# Changes to a minibinder against a RelE/ParE family toxin

The target is a type II toxin-antitoxin system RelE/ParE family toxin from Blastopirellula, possibly a single domain of it.

Target sequence: MSRLRYSADAKTDLTNIAAHIAGDEPIAARRWLSKLREKCRFIASQPDIGDVREELGSDIRATALGRYVIYFRHRASGVEIVRILPGDCDPMYQQL

Starting minibinder: QVETPEELREAITKMAPKSDEIDLEVRDDDGGRYVVITFFFEDTGQKKEVLEVPLDLFRLLNQ

All structures and effects on binding described here are computed predictions, not measurements.

## Leucine 24 to asparagine and arginine 59 to glutamate

Introducing Asn24 and Glu59 probably impairs binding relative to the starting design, which is the initial baseline. There, Leu24 in the binder's first strand rests against target Ala18 and Leu33, and Arg59 in its second helix lies over target Gly23. The variant cannot be placed reliably, perhaps because polar asparagine suits that nonpolar patch poorly, although the charge reversal may contribute.

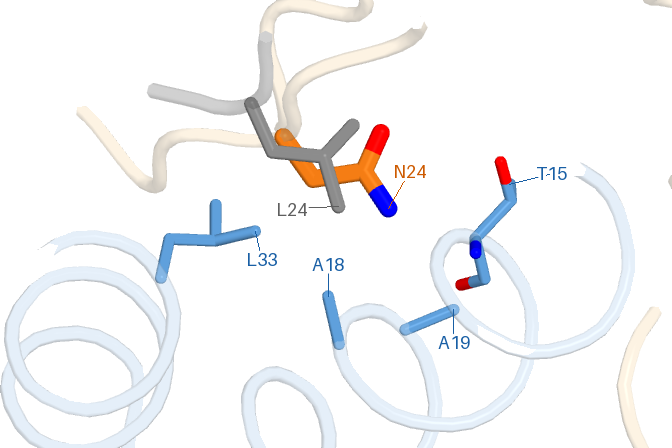
Leucine 24 to asparagine, overlaid on the baseline pose near target Ala18 and Leu33, with the old side chain gray, the new one orange and target residues blue. These views use one predicted model apiece and draw its polar contacts as dashes; only those that persist from model to model count as bonds in the text.

## Isoleucine 22 to asparagine and asparagine 62 to glutamine

The Asn22/Gln62 mutant should bind less avidly than the baseline. Binder Ile22, in the first strand, touches target Leu14 and hydrogen-bonds through its backbone to target Arg37, while Asn62, in the second helix, hydrogen-bonds to target His20. No dependable pose emerges. Lost hydrophobic contact and a lengthened amide side chain are both possible causes.

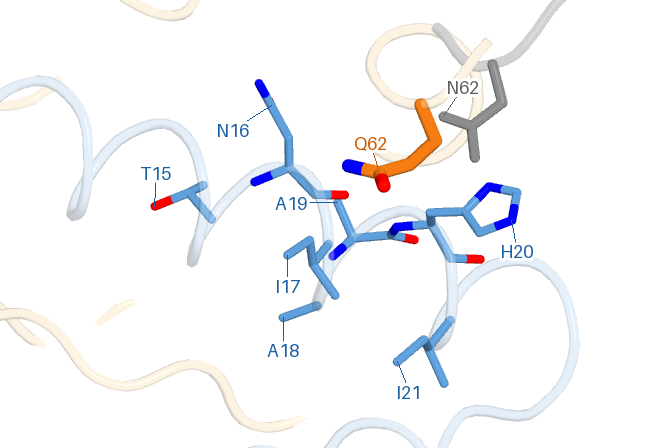
Asparagine 62 to glutamine, superimposed on the baseline pose near target Ala19 and His20.

## Aspartate 28 to glutamate and arginine 59 to isoleucine

The binder bearing Glu28 and Ile59 is predicted to outperform the baseline by a wide margin, and it becomes the new baseline. Neither acid at position 28, in the first strand, contacts the target consistently. Ile59 covers target Ala22 as well as Gly23, where small residues plausibly favor a compact hydrocarbon over a charged group.

The pose also shifts. Binder Asp20 gains a salt bridge to target Arg5 and a backbone-to-backbone hydrogen bond with target Tyr6, while binder Ile22 leaves target Leu14 and Arg37. Ile59 is the likelier driver, but it is not tested alone.

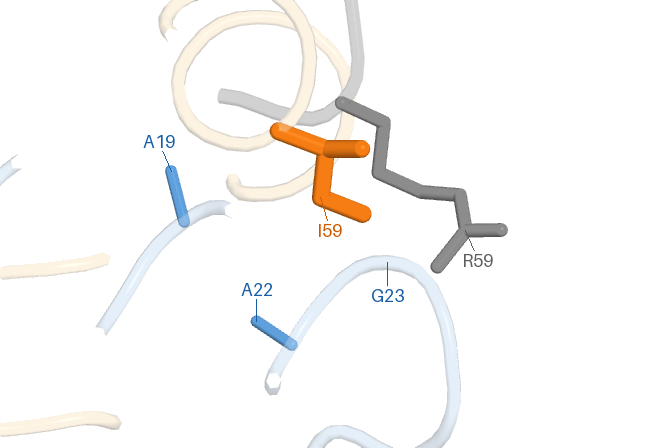
Arginine 59 to isoleucine near target Ala19, Ala22 and Gly23, with the old binder laid onto the new pose.

## Alanine 16 to isoleucine and isoleucine 22 to leucine

The Ile16/Leu22 variant, set against the baseline, is a weaker predicted binder. Ile16, in the first helix, retains alanine's contacts with target Lys11 and adds target Ala8. Leu22 reaches target Leu14 as well as Lys11. Binder Ile12 loses target Thr15, but the contacts do not clearly explain the decline.

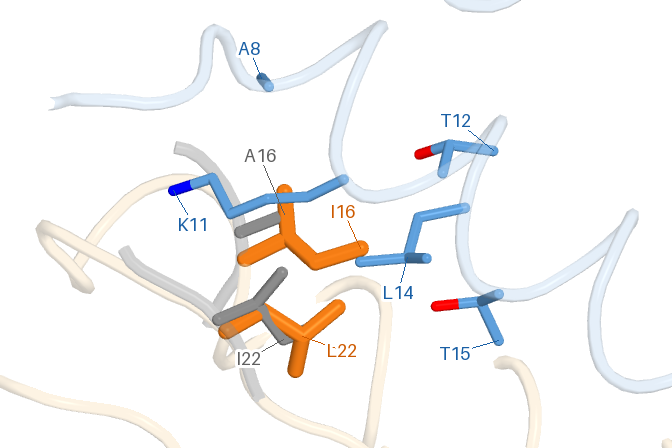
Alanine 16 to isoleucine and isoleucine 22 to leucine, beside target Ala8, Lys11 and Leu14.

## Alanine 16 to aspartate and asparagine 62 to isoleucine

With Asp16 and Ile62, the binder is expected to stick far worse than the baseline, and its placement becomes uncertain. Binder Ala16 sits against target Lys11, so aspartate might seem complementary, but it could instead crowd a charge against the lysine's hydrocarbon stem. Isoleucine, meanwhile, cannot reproduce Asn62's side-chain hydrogen bonding near target His20.

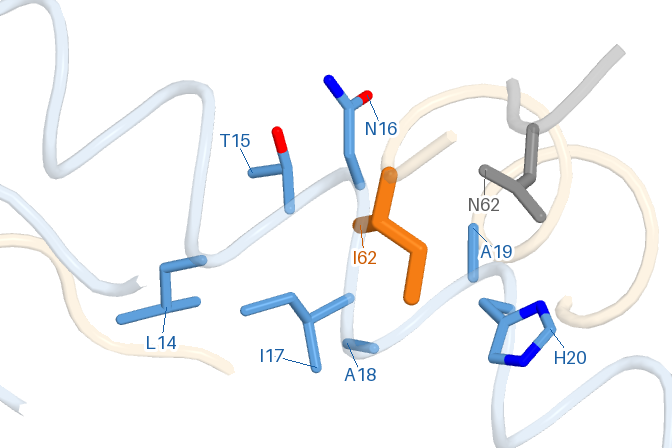
Asparagine 62 to isoleucine, overlaid on the baseline pose near target Ala19 and His20.

## Leucine 24 to phenylalanine and phenylalanine 58 to isoleucine

When Phe24 and Ile58 are introduced, binding should weaken. Phe24 keeps leucine's contacts with target Thr15 and Leu33, but exchanges Leu14 for Ala18 and Ala19, which binder Phe58 covers from the second helix in the baseline. Ile58 meets target Gly23 instead. The pose shifts and binder Asp20 loses its salt bridge to target Arg5, suggesting that relocating the ring disturbs the wider fit.

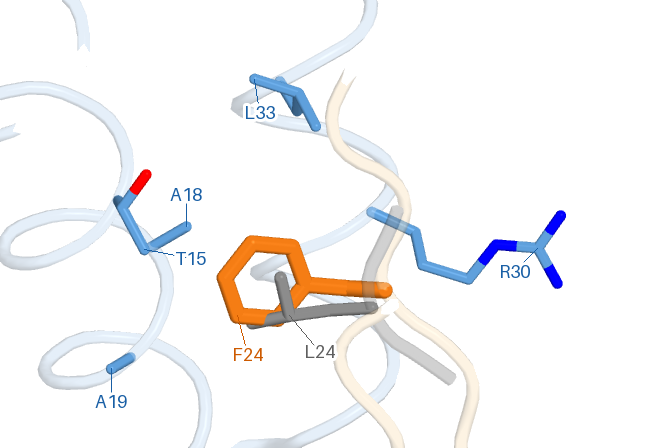
Leucine 24 to phenylalanine near target Thr15, Ala18, Ala19 and Leu33, with the old binder laid onto the new pose.

## Leucine 24 to glutamate and valine 26 to arginine

Introducing Glu24 and Arg26 probably impairs binding severely, and no reliable pose is found. In the baseline's first strand, Leu24 nestles among target Leu14, Thr15 and Leu33, and Val26 lies against target Arg30. The changes would put an acid in a largely nonpolar site and a positive charge beside another, and either could be costly.

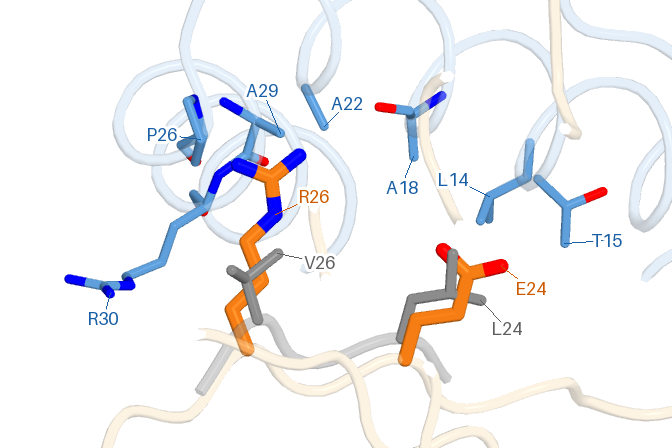
Leucine 24 to glutamate and valine 26 to arginine, superimposed on the baseline pose near target Leu14, Thr15 and Arg30.

## Proline 17 to glutamine and glutamate 21 to tyrosine

The Gln17/Tyr21 mutant should bind more avidly than the baseline, and both changes are carried forward. In the first helix, Gln17 gives up proline's contact with target Ala8 and only grazes target Lys11. In the first strand, Glu21 touches just target Tyr6, whereas Tyr21 spreads across target Leu4, Arg5 and Tyr6.

A broad ring covering the target's strand is a plausible source of the gain, though Gln17 may share the credit. Binder Ile22 also regains target Leu14, and binder Val26 picks up target Ala29.

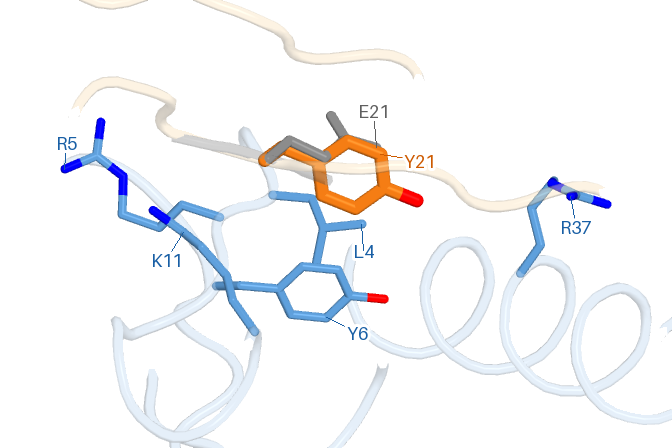
Glutamate 21 to tyrosine, beside target Leu4, Arg5 and Tyr6.

## Arginine 33 to isoleucine and leucine 60 to glutamate

The binder bearing Ile33 and Glu60 is predicted to underperform the baseline. Position 33, in the binder's second strand, touches target Pro26 with either side chain, and position 60, in the second helix, has no persistent target contact in either form. The contacts leave the decline unexplained.

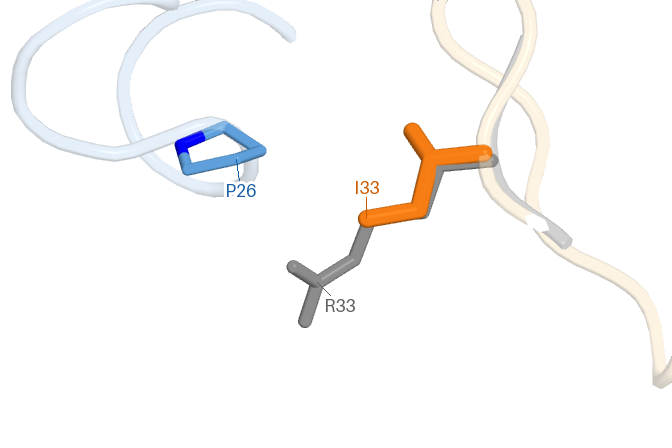
Arginine 33 to isoleucine, beside target Pro26.

## Isoleucine 22 to leucine and glutamate 42 to aspartate

The Leu22/Asp42 variant, set against the baseline, is a much weaker predicted binder. Leu22 keeps target Lys11 and Leu14 but loses Tyr6, while shortening loop residue 42 removes a marginal contact with target Arg3. Farther away, binder Val26 and Arg33 part from target Ala29 and Pro26, respectively. These modest losses do not identify which change is responsible.

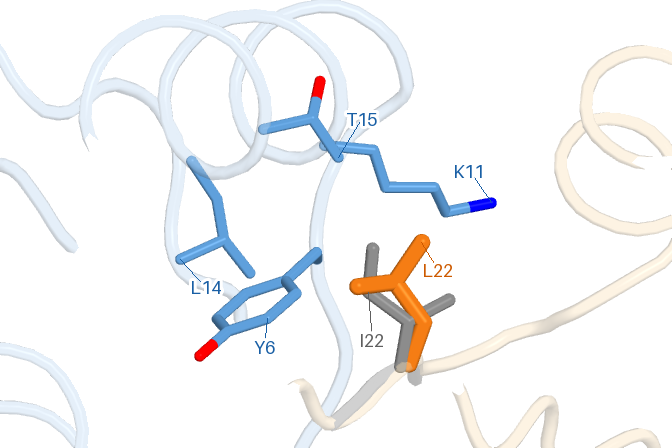
Isoleucine 22 to leucine, among target Tyr6, Lys11, Leu14 and Thr15.

## Alanine 16 to isoleucine and isoleucine 22 to leucine, on the Gln17/Tyr21 baseline

With Ile16 and Leu22, the binder is expected to stick about as well as the baseline, which is retained. Leu22 again loses target Tyr6, while Ile16 adds nonpolar contact with target Ala8 and Lys11, possibly compensating. Leucine at 22 is therefore tolerable in some settings. Since the same pair is unfavorable on the earlier baseline, its effect appears to depend on the surrounding residues.

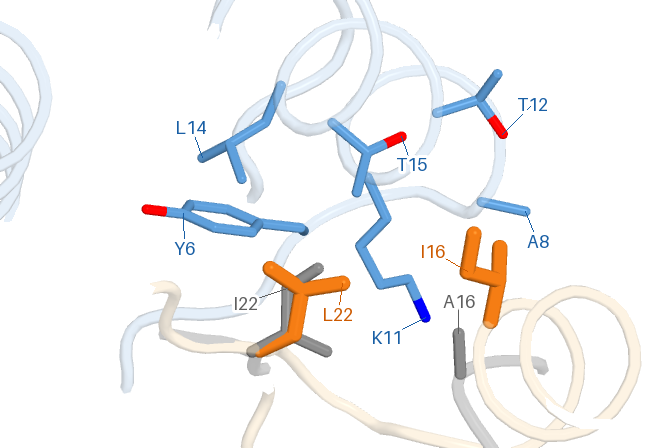
Isoleucine 22 to leucine and alanine 16 to isoleucine, near target Tyr6, Ala8, Lys11 and Leu14.

## Leucine 24 to glutamine and phenylalanine 58 to isoleucine

When Gln24 and Ile58 are introduced, binding should weaken sharply, and the model settles on no trustworthy pose. Binder Leu24 and Phe58 both contact target Thr15, with the leucine extending to Leu33 and the ring to Ala18 and Ala19. Making one polar and the other smaller probably erodes a shared hydrophobic cluster.

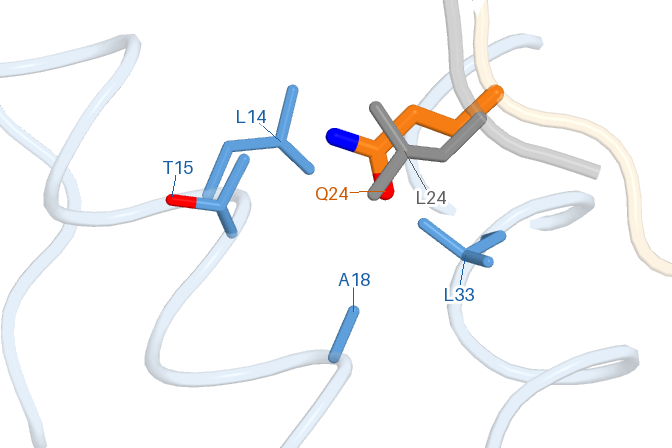
Leucine 24 to glutamine, overlaid on the baseline pose near target Thr15 and Leu33.

## Serine 19 to threonine and valine 26 to serine

Introducing Thr19 and Ser26 probably impairs binding greatly, leaving the pose unresolved. Binder Ser19, in a loop, forms a backbone hydrogen bond to target Lys11, and Val26 leans on target Ala29 and Arg30. Serine offers less nonpolar surface than valine, while threonine's branch could strain the loop.

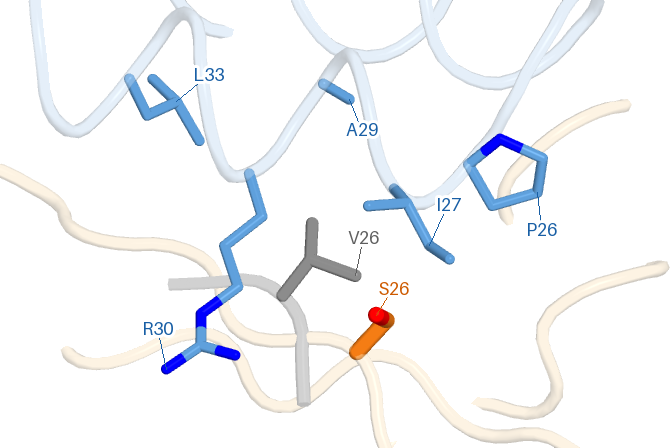
Valine 26 to serine, near target Pro26, Ala29 and Arg30.

## Isoleucine 22 to lysine and valine 26 to phenylalanine

The Lys22/Phe26 mutant should bind far less avidly than the baseline, and it has no well-defined pose. Lysine would bring a positive charge to Ile22's site among target Tyr6, Lys11 and Leu14. Phenylalanine preserves the hydrophobic character of binder Val26 but may be too bulky beside target Ala29 and Arg30.

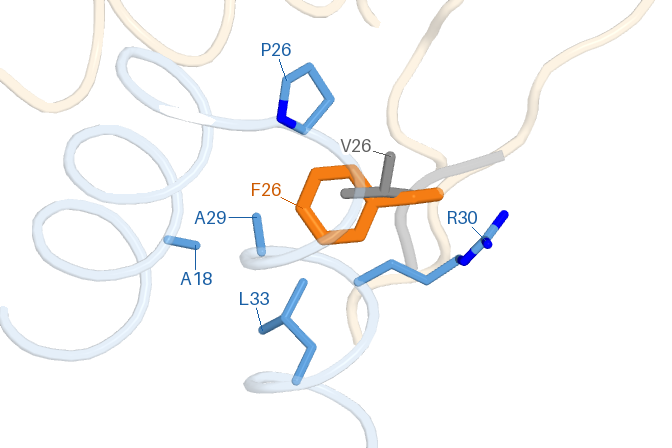
Valine 26 to phenylalanine, superimposed on the baseline pose near target Ala29 and Arg30.

## Aspartate 23 to glutamate and leucine 55 to glutamine

The binder bearing Glu23 and Gln55 is predicted to fall far short of the baseline, with no credible placement. Asp23, in the first strand, forms a salt bridge with target Arg37, and Leu55, in the second helix, rests on target Pro26. Glutamate keeps the charge but may misposition it, and glutamine is a poorer partner for proline's nonpolar ring.

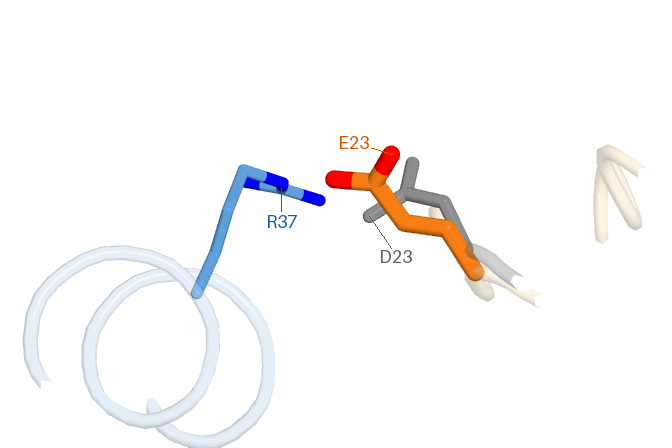
Aspartate 23 to glutamate, overlaid on the baseline pose beside target Arg37.

## Glutamate 25 to leucine and aspartate 43 to glutamate

The Leu25/Glu43 variant, set against the baseline, is a much weaker predicted binder whose position is uncertain. Glu25, in the first strand, only brushes target Leu33 and Arg37, while loop residue Asp43 forms a salt bridge with target Arg5. Removing an acid near one arginine, or lengthening the acid paired with the other, could upset the charge pairing.

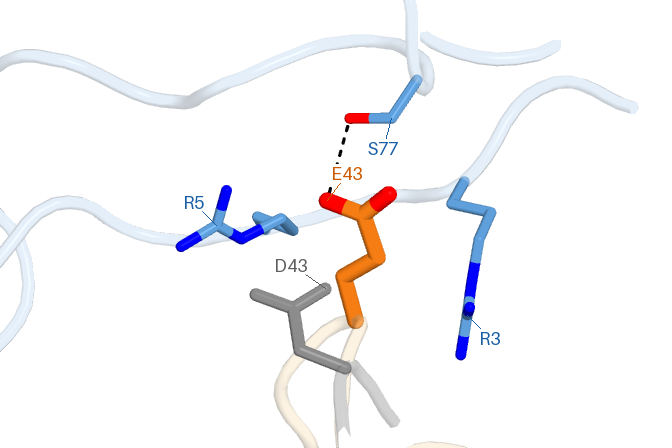
Aspartate 43 to glutamate, near target Arg3 and Arg5.

## Isoleucine 22 to valine and phenylalanine 58 to leucine

With Val22 and Leu58, the binder is expected to stick far worse than the baseline. Val22 retains target Lys11 but loses Tyr6 and Leu14, and Leu58 retains target Ala19 but loses Thr15 and Ala18. Binder Ile59 also slips off target Ala22. Both replacements are hydrophobic but smaller, which suggests that filling the space matters as well as polarity.

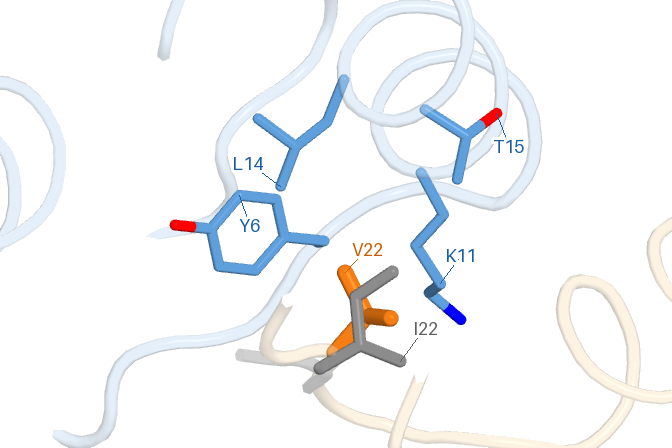
Isoleucine 22 to valine, among target Tyr6, Lys11, Leu14 and Thr15.

## Isoleucine 22 to arginine and phenylalanine 58 to valine

When Arg22 and Val58 are introduced, binding should weaken greatly, and no convincing pose remains. Arginine would place a charge beside target Lys11 and Leu14, and valine is probably too short to span target Thr15, Ala18 and Ala19 as binder Phe58 does.

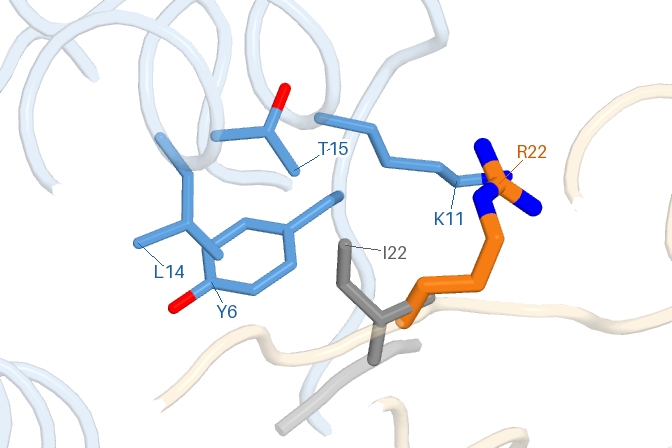
Isoleucine 22 to arginine, superimposed on the baseline pose near target Tyr6, Lys11 and Leu14.

## The resulting design

The best design carries proline 17 to glutamine, glutamate 21 to tyrosine, aspartate 28 to glutamate and arginine 59 to isoleucine. It is predicted to bind far better than the starting design, and its interface is modelled with confidence.

Final sequence: QVETPEELREAITKMAQKSDYIDLEVREDDGGRYVVITFFFEDTGQKKEVLEVPLDLFILLNQ

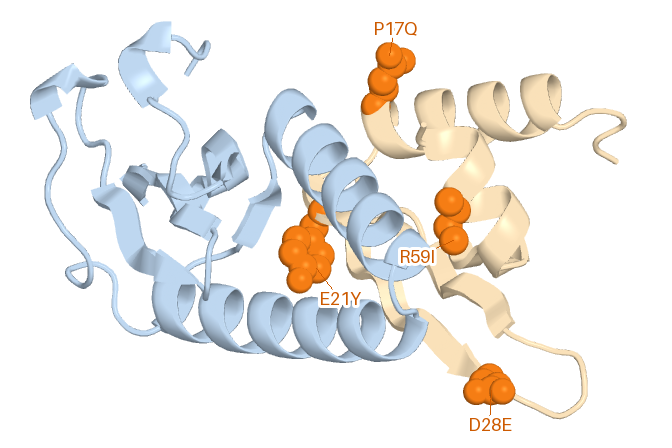
The whole final complex, with the target pale blue, the binder pale orange and side chains that differ from the start as orange spheres.

## What the target wants from a binder

Because every variant combines two changes, preferences at single positions are inferences. The predictions favor a hydrophobic face built from the binder's first strand and second helix. The strand supplies Ile22 against target Tyr6, Lys11 and Leu14, Leu24 against target Thr15 and Leu33, and a compact Val26 against target Ala29 and Arg30. The helix supplies Leu55 on target Pro26, an aromatic Phe58 over target Thr15, Ala18 and Ala19, and Ile59 over target Ala22 and Gly23.

Beside this face, the predictions favor a tyrosine at binder position 21, covering target Leu4 to Tyr6. Short acids complete the interface, with binder Asp20 and Asp43 pairing with target Arg5, and binder Asp23 with target Arg37. Backbone hydrogen bonds tie binder Asp20 to target Tyr6, and binder Ala16 and Ser19 to target Lys11.

The predictions disfavor variants with polar or charged side chains at binder positions 22, 24, 26 or 55, smaller ones at 22 or 58, rings at 24 or 26, or longer acids at 23 or 43.